Designing a minibinder against a Paenisporosarcina IDEAL domain protein

The target was an IDEAL domain-containing protein from Paenisporosarcina, possibly a single domain of it. Its binding site ran across several strands and the neighbouring loops and helices.

Target sequence: MKLIQWSYTKRYQVKAIFDEFPNMILVFRTIGSYYFIFTTKGSIDNRYPTRKDYVEMELLVNEQLQTLQSYINRKSPLEMKWVDEWLQKKELPLTQLEVLSHKE

Starting sequence of the 79-residue minibinder: MEATLREMRRLFAEMIAALNKAKSLDEARRIVEEYFSKLFDIVERNGADAAIVALYINLLIGTRFKMWELKKKHGWKEQ

All structures and binding outcomes here were computed, not measured.

At the start, the binder's second helix laid Phe40 across a largely hydrophobic strand surface that included target Ile31, Phe36 and Phe38. Its third helix brought Tyr56, Leu60 and Arg64 alongside the target stretch from Phe36 to Ile44. Each candidate carried one or two swaps in the parent sequence, meaning the best design so far.

1. Grafting Glu33 to Trp onto the parent sequence left its predicted grip about unchanged. On the second helix, glutamate had formed salt bridges with target Lys10 and Arg29 and leaned on Phe38. Tryptophan lost the bridges but lay against target Phe38, Thr39 and Lys41, perhaps trading charge pairing for buried surface. The swap was not kept.

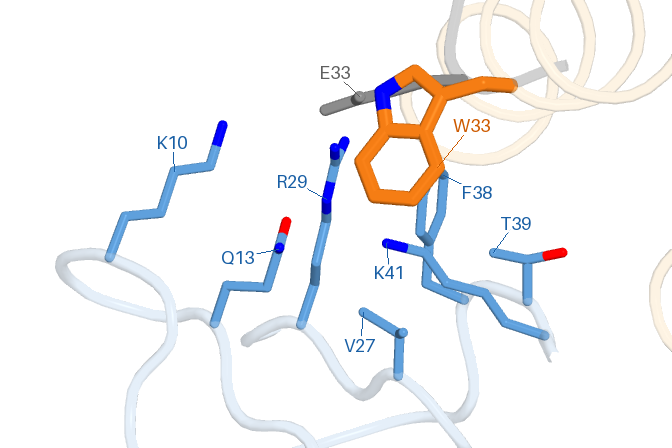
Glu33 to Trp near target Lys10, Arg29, Phe38 and Lys41, with the old side chain gray, the new one orange and target residues blue. Throughout, dashed lines are the polar contacts of just the one model drawn; the text goes by what most predictions agree on, which may be fewer bonds.

2. Against the target, the Glu33 to Arg candidate was predicted to perform worse than the parent sequence. It could not be placed reliably. Since tryptophan had shed the salt bridges without penalty, repulsion from target Lys10 and Arg29 was a plausible cause.

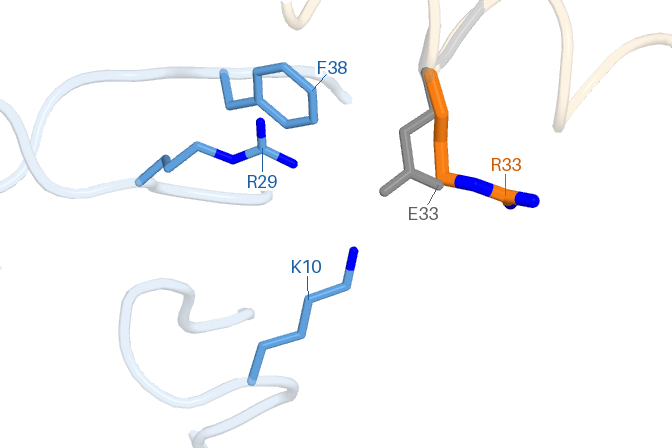
Glu33 to Arg, overlaid on the parent's pose beside target Lys10, Arg29 and Phe38.

3. Phe40 to Asn: predicted binding deteriorated sharply. The phenylalanine ring had covered target Arg29, Thr30, Ile31, Phe36 and Phe38, and no convincing complex emerged without it. A small polar amide probably could not bury this greasy patch.

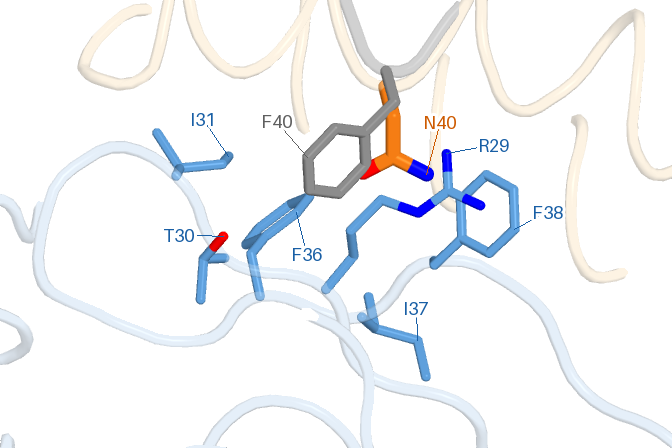
Phe40 to Asn, overlaid on the parent's pose near target Ile31, Phe36 and Phe38.

4. Introducing Ala48 to Trp and Leu60 to Asn greatly loosened the modelled grip. Ala48, in a binder loop, had only grazed target Tyr34, whereas Leu60 had rested on target Ile37 and Thr39. Lost hydrophobic packing was a reasonable suspect, but the candidate's placement was uncertain and the swaps' effects could not be separated.

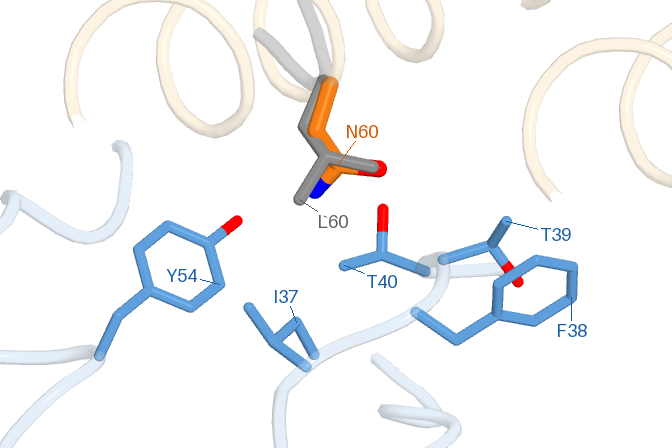
Leu60 to Asn, overlaid on the parent's pose near target Ile37, Thr39 and Tyr54.

5. The candidate with Phe40 to Val and Ala48 to Arg was predicted to perform far worse than the parent sequence. It gave no dependable structure. Valine is hydrophobic but may have been too short to span the ring's patch; the new loop charge could also have contributed.

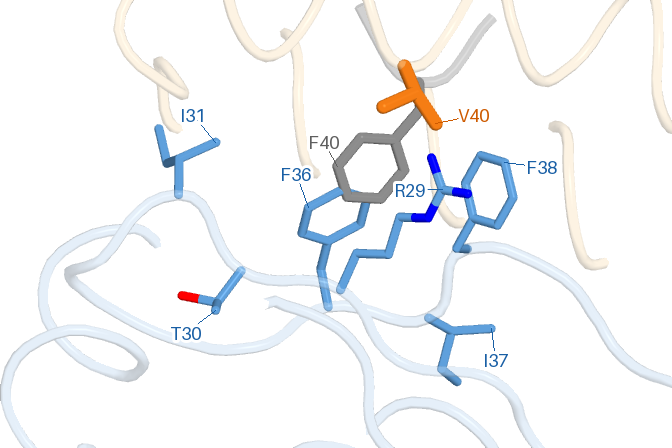
Phe40 to Val beside target Arg29, Ile31, Phe36 and Phe38.

6. Leu60 to Ser: computed binding fell steeply. No trustworthy arrangement emerged, but this time the swap stood alone. That suggested target Ile37 and Thr39 needed nonpolar cover that a small, polar serine could not supply.

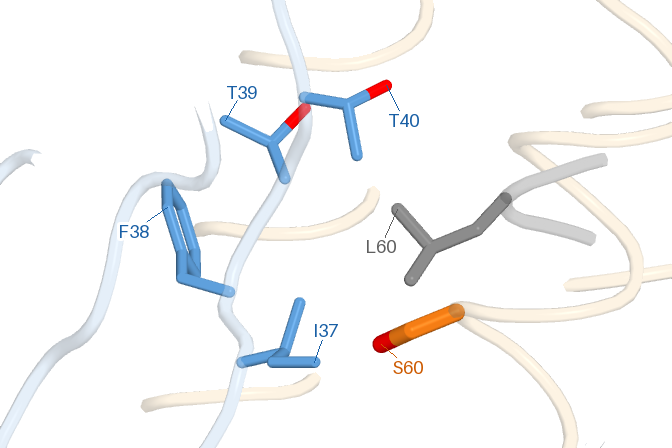
Leu60 to Ser beside target Ile37, Phe38, Thr39 and Thr40.

7. Grafting Ile57 to Tyr onto the parent sequence greatly improved its predicted grip. From the third helix, isoleucine had reached only target Tyr54. Tyrosine kept that contact, added target Phe36, Ile37, Arg51, Val55 and Glu58, and hydrogen bonded to Glu58. Its ring apparently filled the space between strand and helix while its hydroxyl found a polar partner. Binder Tyr56 also gained a hydrogen bond to the backbone of target Ile37. This candidate became the parent sequence.

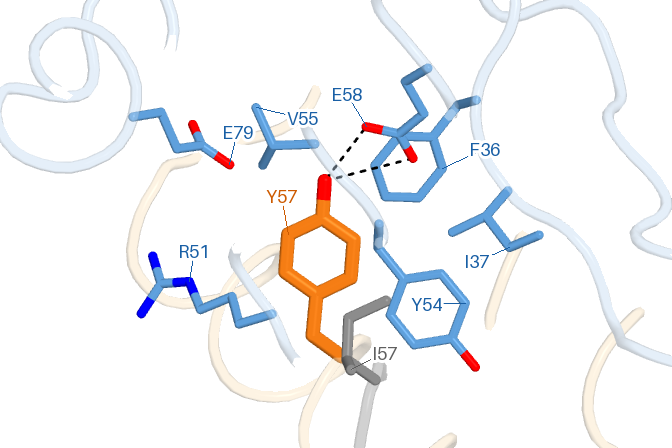
Ile57 to Tyr among target Phe36, Ile37, Arg51, Tyr54, Val55 and Glu58.

8. Against the target, the Phe40 to Trp candidate performed far worse than its parent in the predictions. Tryptophan covered nearly the same target residues, gaining Thr30 and losing Ile37, while binder Phe36 slipped off target Thr39. The bulkier ring may have disturbed how the helix sat, though these modest changes hardly explained so large a loss.

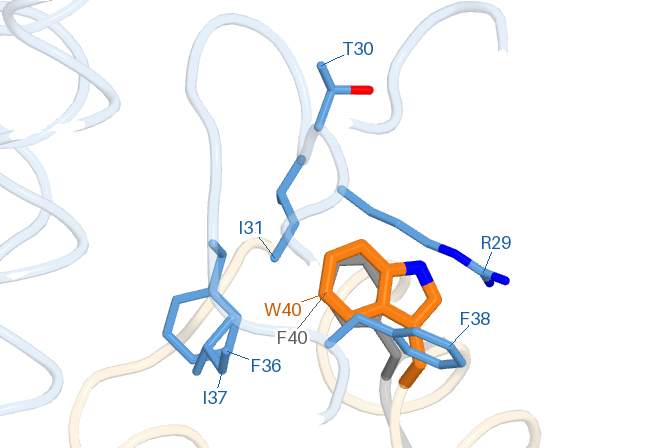
Phe40 to Trp beside target Arg29, Thr30, Ile31, Phe36 and Phe38.

9. Phe40 to Leu with Lys71 to Arg: predicted binding dropped far below the parent's. Leucine retained target Arg29, Ile31 and Phe36 but missed Ile37 and Phe38. On the third helix, Lys71 had touched target Ile44 and formed a salt bridge with Asp45, whereas arginine merely brushed Gly42 and Ile44. Either loss could have mattered.

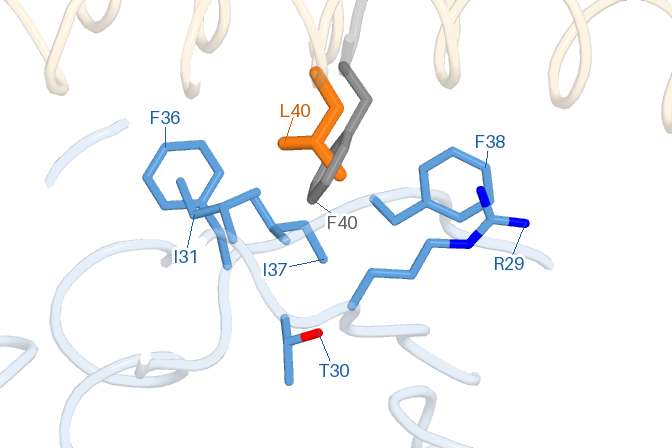
Phe40 to Leu beside target Ile31, Phe36, Ile37 and Phe38.

10. Putting Phe65 to Lys into the parent sequence improved its modelled grip. In this parent, the third-helix phenylalanine had no consistent partner, whereas lysine lay against target Tyr48. Its long, positively tipped chain plausibly suited that aromatic ring. Binder Arg64 also gained a salt bridge with target Asp45, and binder Trp68 met target Asp45 and Asn46. Lys65 was carried forward with Tyr57.

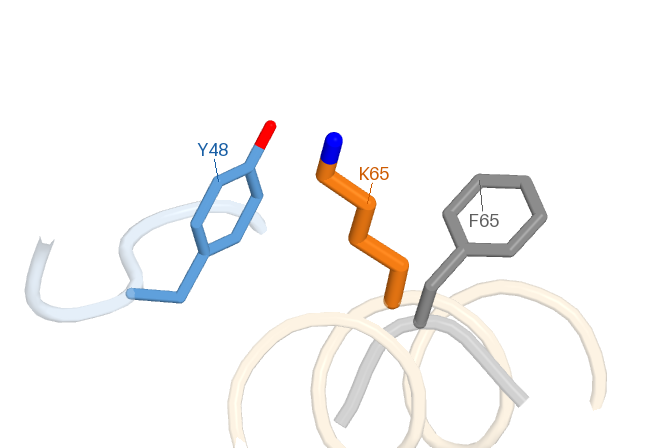
Phe65 to Lys beside target Tyr48.

11. The candidate with Phe40 to Asp and Glu78 to Tyr was predicted to perform far worse than the parent sequence. Its position on the target was unresolved. Burying a carboxylate in the hydrophobic patch would probably be costly, but Glu78, in the binder's tail, had also touched target Ser43 and hydrogen bonded to the backbone of Ile44.

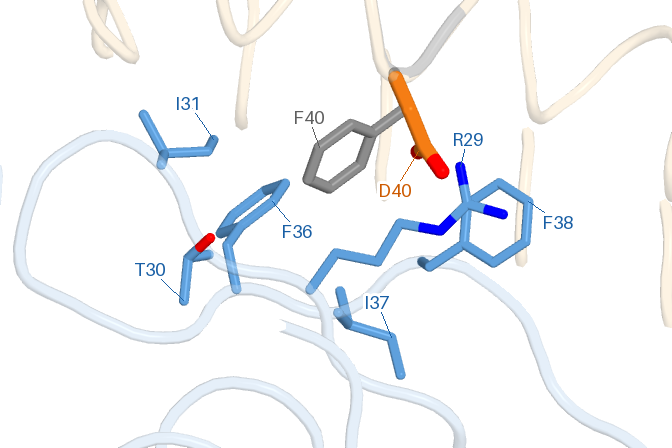
Phe40 to Asp, overlaid on the parent's pose near target Arg29, Ile31, Phe36 and Phe38.

12. Leu25 to Arg: computed binding deteriorated versus the parent sequence. This second-helix leucine had only skimmed target Ile44, and arginine found no lasting partner. The effect may have been indirect, since binder Arg29 lost its hydrogen bond to the target Gly42 backbone and binder Ile61 left target Tyr48.

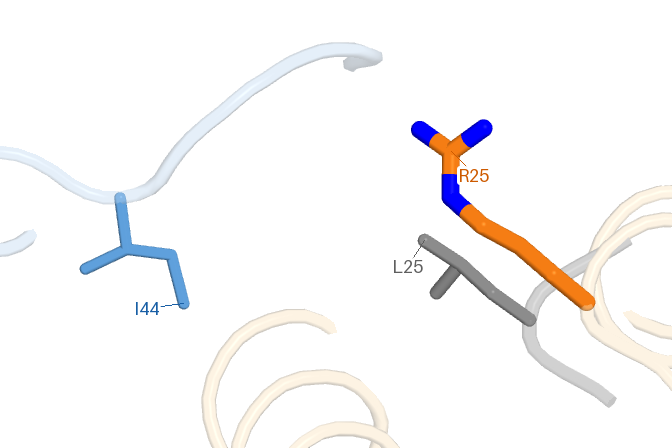
Leu25 to Arg near target Ile44.

13. Grafting Glu78 to Lys onto the parent sequence greatly loosened its predicted grip. Lysine kept neither the contact with target Ser43 nor the backbone hydrogen bond to Ile44. Contacts elsewhere shifted as in the previous candidate, so the larger loss here plausibly reflected the charge reversal releasing the tail from this target loop.

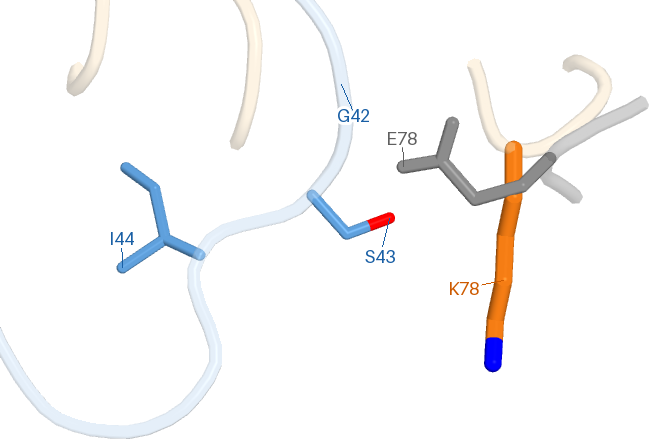
Glu78 to Lys near target Gly42, Ser43 and Ile44.

14. Against the target, the candidate with Arg29 to Gln and Tyr56 to Ile was predicted to perform worse than its parent. The hydrogen bond from binder position 29, on the second helix, moved from the backbone of target Gly42 to that of Thr40. Tyr56 had rested on target Phe36 and Ile37 and hydrogen bonded to the backbone of Ile37 and Phe38. Isoleucine, lacking a hydroxyl, kept only Phe36. The lost bonds probably mattered, though neither swap was tested alone.

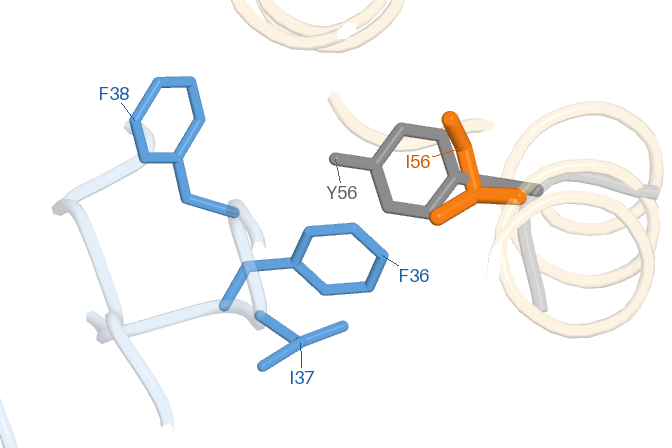
Tyr56 to Ile beside target Phe36, Ile37 and Phe38.

15. Gly47 to Trp with Tyr56 to Met: modelled binding worsened greatly. The backbone of Gly47, in a binder loop, had hydrogen bonded to target Arg74; tryptophan instead leaned on target Ile31, Tyr34 and Arg74. Methionine, like isoleucine, touched only target Phe36. Missing hydrogen bonds, strain in a loop deprived of glycine, or both could have been responsible.

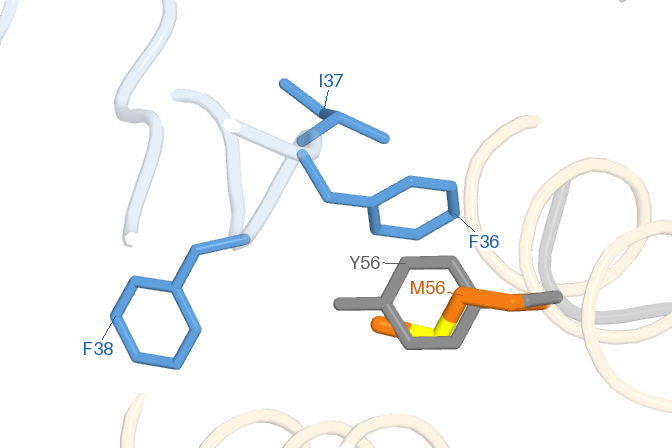
Tyr56 to Met beside target Phe36, Ile37 and Phe38.

16. Introducing Val53 to Met left the predicted grip about the same. Both side chains met target Phe36 from the third helix, so extra length seemingly added little. Nearby, binder Val43 moved from target Phe36 to Ile31. The parent sequence was retained.

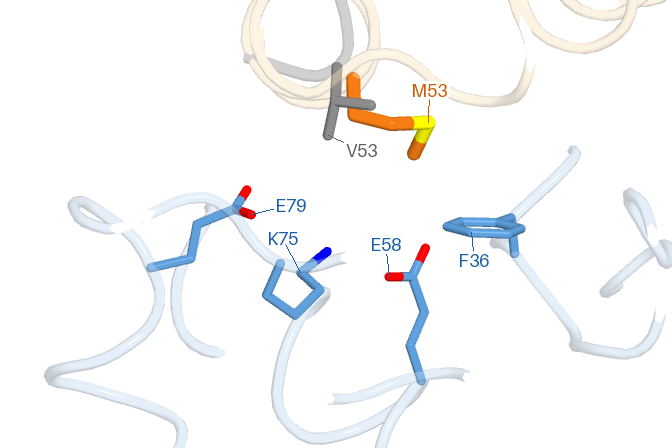
Val53 to Met near target Phe36, Glu58, Lys75 and Glu79.

17. The candidate with Arg29 to Tyr and Trp68 to Glu was predicted to perform better than the parent sequence. Tyrosine preserved the hydrogen bond to the target Gly42 backbone and added packing against Lys41, perhaps also easing repulsion from that lysine. On the third helix, Trp68 had covered target Ile44, Asp45 and Asn46, whereas glutamate touched Ile44 and Tyr48. Binder Glu33 also regained its salt bridge with target Arg29. Neither swap could be credited alone, and both were kept.

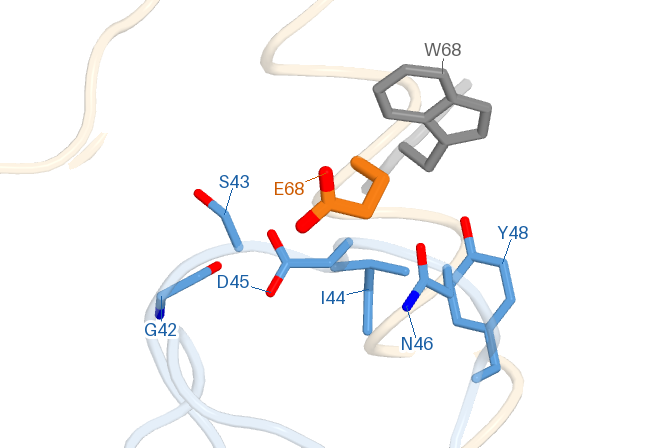
Trp68 to Glu near target Ile44, Asp45, Asn46 and Tyr48.

The best design was this last candidate, which combined Ile57 to Tyr, Phe65 to Lys, Arg29 to Tyr and Trp68 to Glu. It was predicted to bind far better than the start, and its interface was modelled with confidence.

Final sequence: MEATLREMRRLFAEMIAALNKAKSLDEAYRIVEEYFSKLFDIVERNGADAAIVALYYNLLIGTRKKMEELKKKHGWKEQ

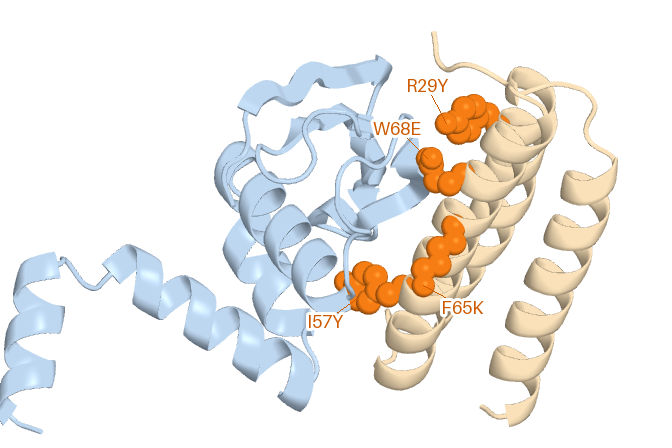
The final complex, with the target pale blue, the binder pale orange and side chains that differ from the start as orange spheres.

Overall, the predictions favored a binder with a closely fitted hydrophobic centre: phenylalanine at 40 and leucine at 60 against the target's strands. They favored tyrosine at 57, bridging strand and helix while bonding to target Glu58, and probably tyrosine at 56 for its bonds to the strand backbone. Around the edge, they preferred lysine at binder position 65 against target Tyr48, glutamate at 78, and tyrosine at 29 paired with glutamate at 68. Tryptophan at 33 and methionine at 53 were tolerated. They disfavored positive charge at binder positions 25, 33 and 78, small polar side chains at 40 and 60, and extra bulk at 40, where every candidate lacking phenylalanine fared far worse.